# Reshaping a nanobody against a putative pre-16S rRNA nuclease

The target is a putative pre-16S rRNA nuclease from Verrucomicrobiota, or possibly one domain of it. The binder is a 115-residue nanobody.

Target sequence: MNYLGIDWGEKRIGLAFADEIGIAMPLQAAVAASKKERMRHIAEMITQRRAQELVVGYPLNMDGSIGFKAKEVDVFIEELEKRFRLPIHRVDERLSSHSVEQGLRGQKKKPTRQSGEIDSRAAALILQDFIEERSIRSGL

Starting nanobody: QVQLQESGGGLVQAGGSLRLSCAVSGITFSRYYMYWYRQAPGKQRELVAIIRPSGRTNYADSAKGRFTISRDNTKNTVYLQMDNLKPEDTAVYYCNAFRGRENYWGQGTQVTVSS

The site spans a target loop around M62 to G64, strand residues including Y58, R90 and D92, and helical stretches carrying R94, L95 and the acidic D129, E132 and E133. Numbering is sequential along each chain, with no antibody scheme, and residues belong to the binder unless marked as the target's.

Every structure and binding effect here is computed, not measured. Each design modifies the running best, initially the starting nanobody.

## 1. S54A and G100Q

S54 in CDR2 rests against target E133, while G100 in CDR3 grazes target R90. The way I see it, the pair is a predicted gain for binding, and both substitutions carry forward.

A54 hydrogen-bonds through its backbone to target E133 and reaches target I136 and R137. Q100 hydrogen-bonds to target R90 and the backbone of target I88. Either could explain the gain.

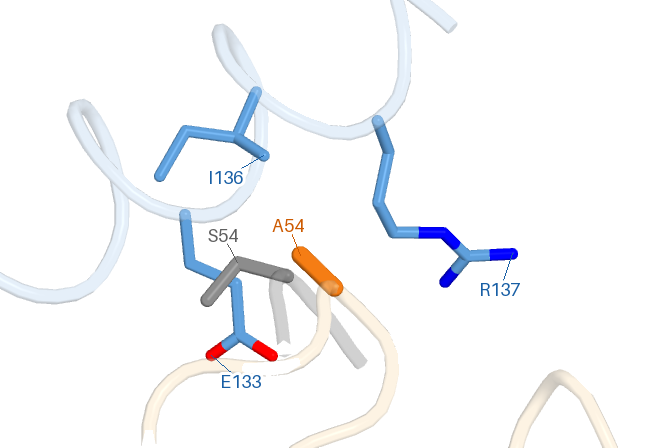
S54A beside target E133, I136 and R137, with the old side chain gray, the new one orange and target residues blue. These views use one predicted model apiece and draw its polar contacts as dashes; some don't hold up in repeat predictions, and the text doesn't count them.

## 2. Y35I and Y59R

Y35 in CDR1 hydrogen-bonds to target D92, and Y59 in CDR2 brushes target L95. What follows from replacing both is a large predicted impairment of binding.

No reliable bound structure emerges. Isoleucine cannot supply tyrosine's hydrogen bond, though the new arginine may also contribute.

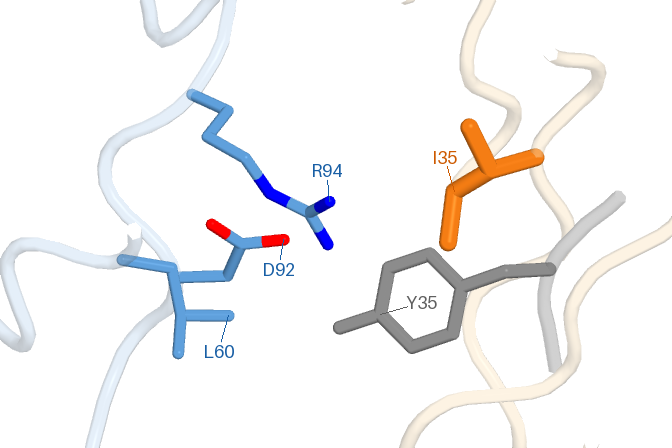
Y35I with target L60, D92 and R94.

## 3. Y33K

Y33 in CDR1 lies against target D92. With Y33K, the binder may well bind far less avidly, according to the prediction.

Its placement becomes uncertain. Lysine looks attractive beside an aspartate, but a flexible, charged chain probably cannot replace the ring's broad packing surface.

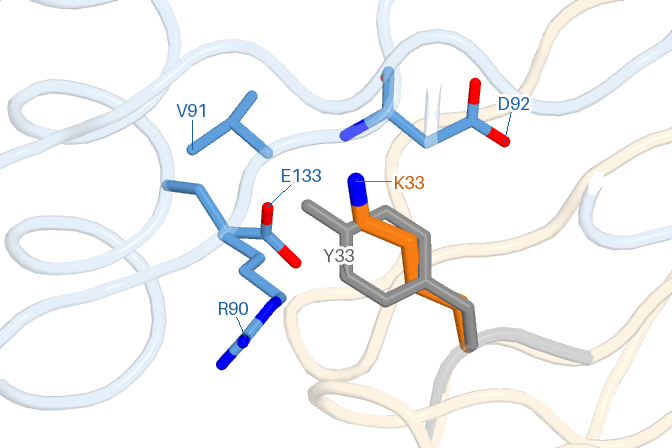
Y33K laid onto the earlier pose, near target R90, D92 and E133.

## 4. Y59F

Y59 only skims target L95. Once Y59F is made, the binder is expected to grip about as tightly as the running best, which stays unchanged.

Phenylalanine keeps the same glancing contact, suggesting that the hydroxyl adds little.

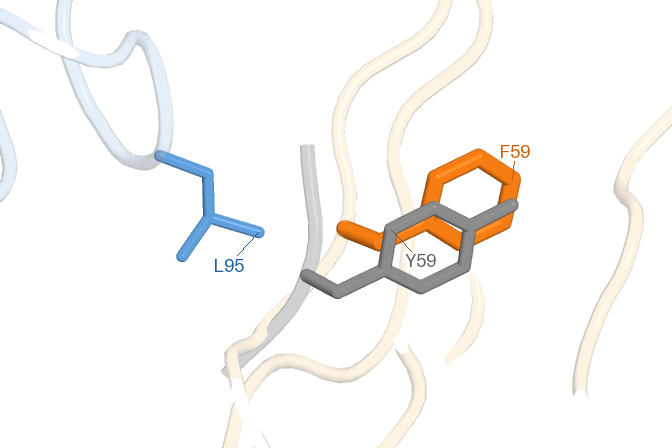
Y59F beside target L95.

## 5. A54P and F98D

A54 makes a backbone hydrogen bond to target E133, and F98 in CDR3 nestles against target Y58 and L60. As I read the prediction, these substitutions are a heavy loss for binding.

The complex is left unresolved. Proline lacks a backbone NH to donate, and aspartate brings charge to a hydrophobic patch, so both are suspects.

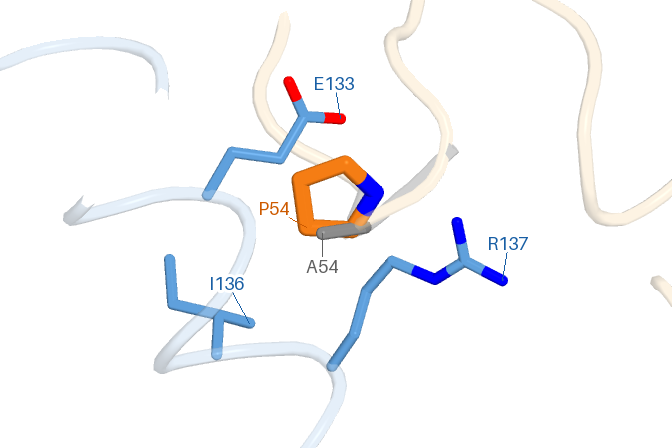
A54P overlaid on the earlier pose, with target E133, I136 and R137.

## 6. R52T and F98P

R52 in CDR2 forms a salt bridge with target D129 and touches target E133, while F98 covers target Y58 and L60. The computed result of changing both is severely impaired binding.

There is no dependable arrangement to inspect. Losing the salt bridge, losing the aromatic ring or constraining CDR3 with proline could each be responsible.

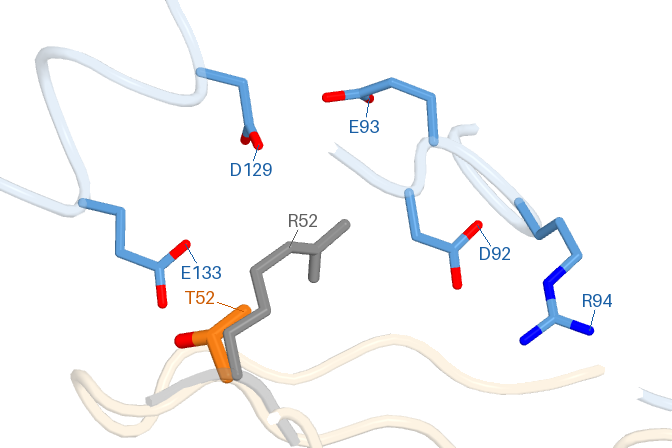
R52T placed on the earlier pose, near target D92, R94, D129 and E133.

## 7. T28I

T28 in CDR1 has no lasting contact with the target. With T28I, the modelled binder may well bind just as before, and the substitution is not kept.

Isoleucine finds no steady partner either, probably because this position lies outside the interface.

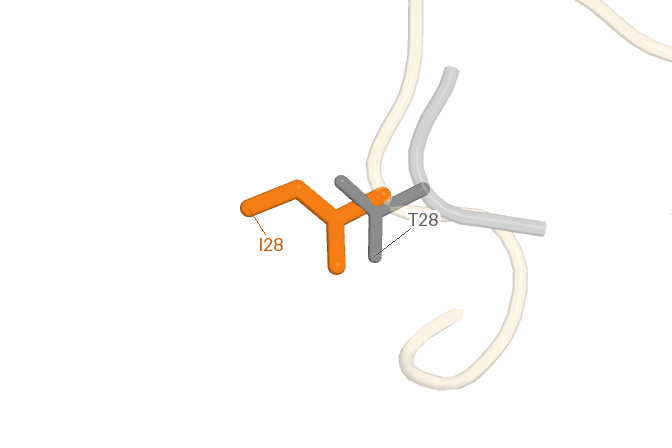
T28I, with no target residue close enough to draw.

## 8. I50K and F98Y

I50 in CDR2 leans on target R94 and L95, and F98 on target Y58 and L60. Once both substitutions are made, the predicted grip is far looser than that of the running best.

The binder cannot be placed reliably. Lysine may be repelled by target R94, or tyrosine's hydroxyl may fit poorly in the hydrophobic patch.

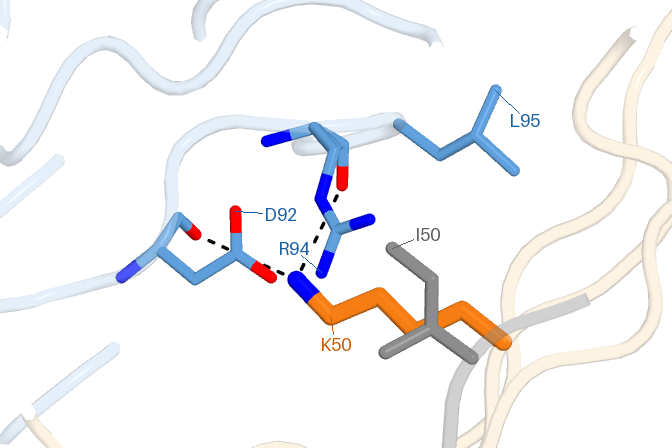
I50K with target D92, R94 and L95.

## 9. R52L

This time R52, the partner of target D129, changes alone. In my view, R52L is a major predicted loss for binding.

No convincing complex results. Leucine offers hydrocarbon but neither arginine's charge nor its reach, which points to the salt bridge as important.

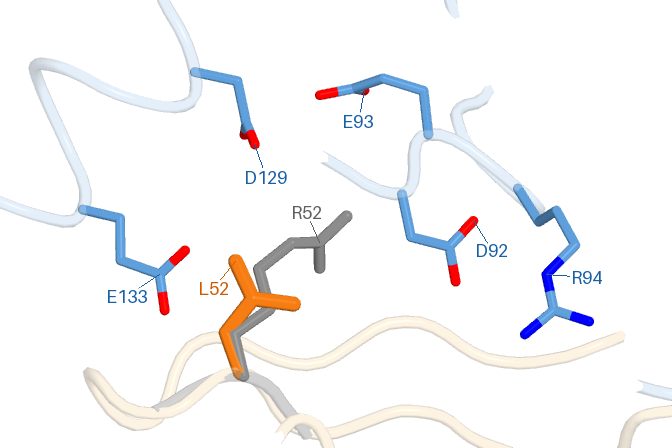
R52L laid onto the earlier pose, near target R94, D129 and E133.

## 10. Y35T and N58D

Y35 hydrogen-bonds to target D92, and N58 in CDR2 touches target L95. What follows from these substitutions is a predicted impairment of binding, so neither is kept.

T35 contacts target R94 instead, while D58 stays against target L95. Y37 gains hydrogen bonds to the target backbone at M62 and G64, as R52 does at target R94. These apparently fail to offset the lost tyrosine contact, the added negative charge, or both.

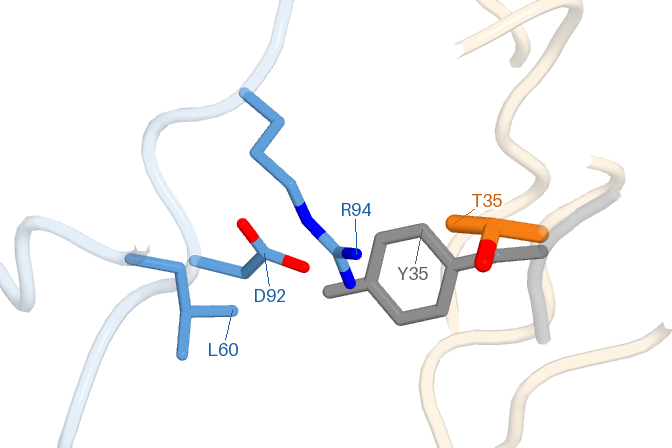
Y35T with target L60, D92 and R94.

## 11. P53A and A54S

P53 in CDR2 lightly touches target E133 and R137, while A54 contacts both and target I136. With P53A and A54S, the modelled binder may well bind more avidly. This becomes the running best, retaining Q100.

A53 makes a backbone hydrogen bond to target E133 and rests against target R137. The restored S54 bonds to target E133 through both backbone and side chain. Nearby, Y33 shifts from target D92 to target L95 and E133, and R52 reaches target L95, while L47 and N58 lose some packing.

Removing proline frees a backbone NH, plausibly helping the loop engage the glutamate, but the two substitutions' effects cannot be separated.

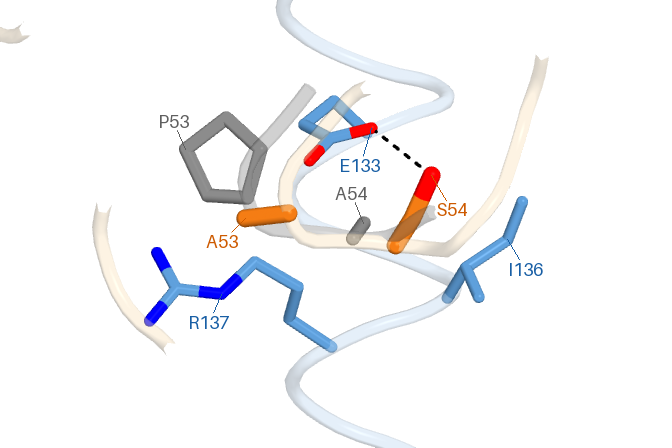
P53A and A54S beside target E133, I136 and R137.

## 12. R52D

R52 now lies along target L95 and E133 while pairing with target D129. Once R52D is made, the binder is expected to grip much more loosely than the running best.

No trustworthy pose is found. Aspartate probably turns attraction to this acidic helix into repulsion.

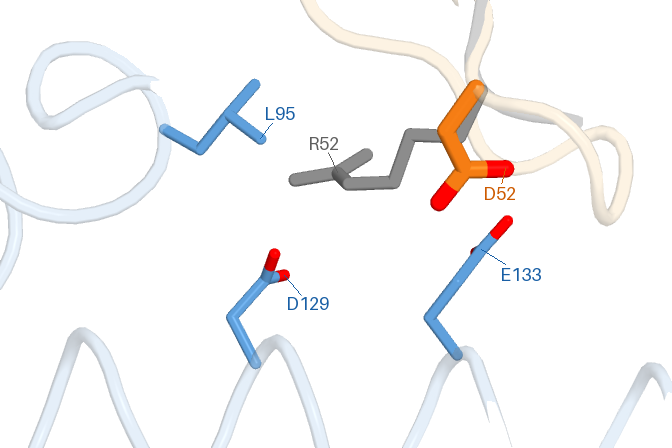
R52D overlaid on the earlier pose, with target L95, D129 and E133.

## 13. R101S

R101 in CDR3 presses against target R90, bringing positive charges together. The way I see it, R101S is a predicted non-event for binding, and the running best stands.

Serine only brushes target I66 and R90. Relief from repulsion may be balanced by lost packing.

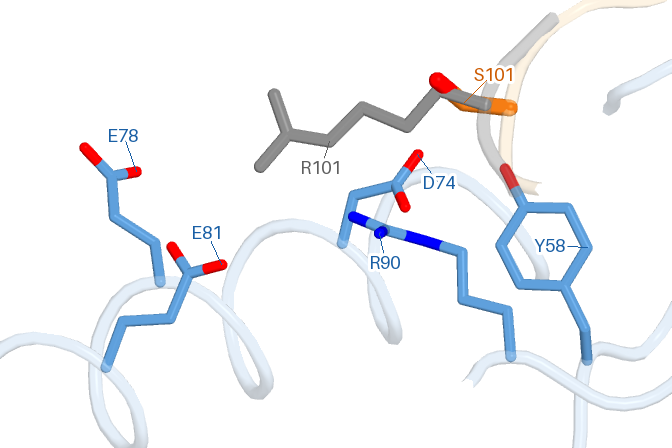
R101S with target Y58, E78, E81 and R90.

## 14. R101G

The same R101, still against target R90, now becomes glycine. What follows for binding is a computed enhancement, and R101G joins the running best.

G101 makes only faint contact with target Y58, I66 and R90, which does not explain the gain. Serine also removed the charge, so glycine's backbone freedom or smaller size may be the difference.

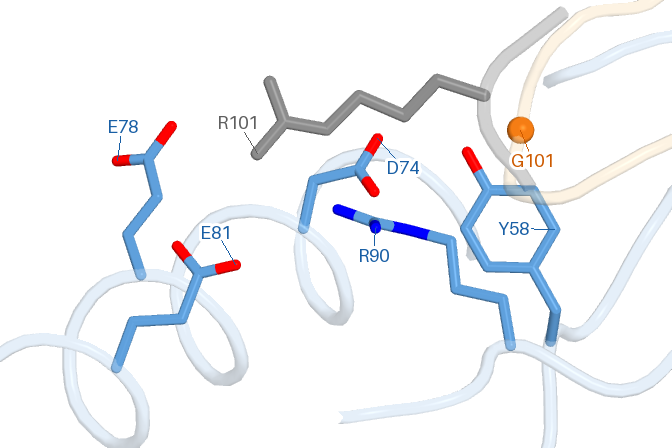
R101G with target Y58, E78, E81 and R90.

## 15. Y33R and S54A

Y33 sits against target L95 and E133, and S54 hydrogen-bonds to that glutamate. With both substitutions, the binder is predicted to bind far less avidly.

Its position is no longer well defined. Alanine was tolerated at 54 earlier, whereas lysine at 33 was not, so I suspect Y33R, although this design does not isolate it.

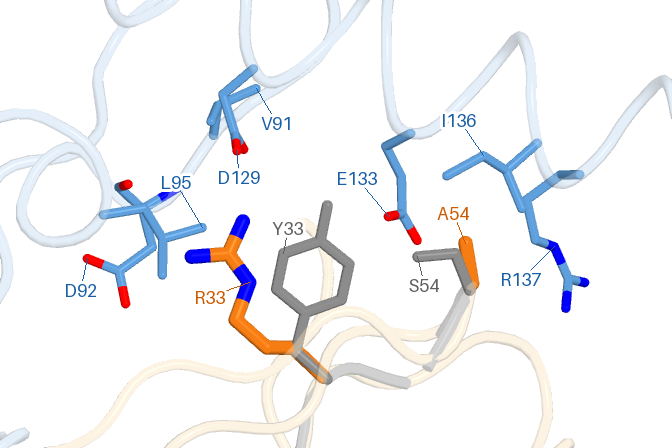
Y33R and S54A laid onto the earlier pose, near target D92, L95, E133 and I136.

## 16. S54F

S54 touches target I136 as well as bonding to target E133. Once S54F is made, the computed grip is much looser than that of the running best.

F54 keeps the backbone bond and contacts target E133, I136 and R137, but the side-chain bond is gone. Y33 and R52 lose target L95, and A53 loses target R137, although Y33 gains a bond to target E133 and L47 to target M62. Since alanine also lacks a hydroxyl, bulk that displaces the loop is the likelier problem.

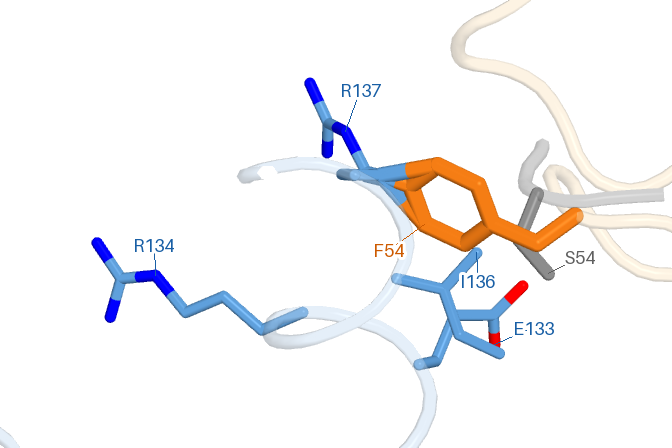
S54F with target E133, R134, I136 and R137.

## 17. S30A and F98Y

S30 in CDR1 hydrogen-bonds through its backbone to target R137, and F98 still meets target Y58 and L60. To my eye, the pair is a large predicted loss for binding.

The bound geometry is uncertain. Alanine could in principle keep a backbone bond, so suspicion falls on F98Y, though it has not been tried alone.

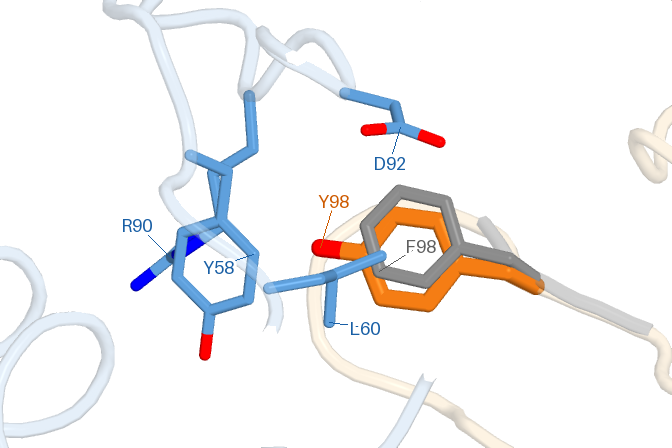
F98Y placed on the earlier pose, with target Y58, L60, R90 and D92.

## 18. R52Y

R52 retains its salt bridge to target D129 and its contacts with target L95 and E133. With R52Y, the modelled binder may well bind far less avidly.

No credible complex appears. Tyrosine is large and can hydrogen-bond, but like threonine, leucine and aspartate it lacks the positive charge this position seems to need.

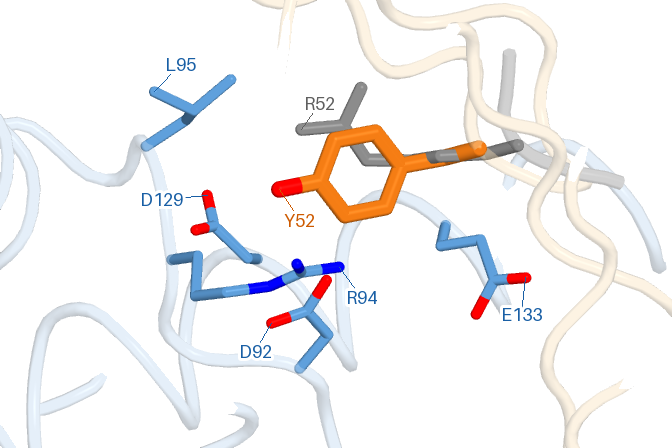
R52Y with target R94, L95, D129 and E133.

## What this target wants from a binder

The overall best is design 14, which carries P53A, G100Q and R101G, with position 54 back to serine. It is predicted to bind far better than the starting nanobody, through a confidently modelled interface.

Final nanobody: QVQLQESGGGLVQAGGSLRLSCAVSGITFSRYYMYWYRQAPGKQRELVAIIRASGRTNYADSAKGRFTISRDNTKNTVYLQMDNLKPEDTAVYYCNAFRQGENYWGQGTQVTVSS

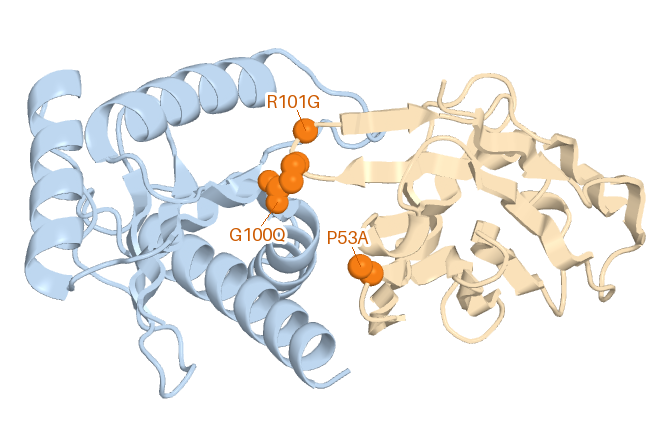
The final complex, with the target pale blue, the binder pale orange and side chains that differ from the start as orange spheres.

The predictions favor a CDR2 that meets the target's acidic helix with positive charge and hydrogen bonds. R52 pairs with target D129, and R56, never varied, engages target D129, E132 and E133. Small residues suit 53 and 54, where alanine and serine bond to target E133.

They also favor keeping Y33 and I50 against target L95, Y35 bonded to target D92, and F98 on target Y58 and L60, although the evidence for I50, Y35 and F98 comes from paired substitutions. In CDR3, Q100 bonds to the backbone of target R90, and glycine is preferred at 101. Framework residues Y37, R45 and W105 meet the target loop at D63 and G64.

The predictions argue against removing the charge at 52, trading the ring at 33 for a basic side chain, or adding bulk at 54. Even a conservative change at F98 deserves caution.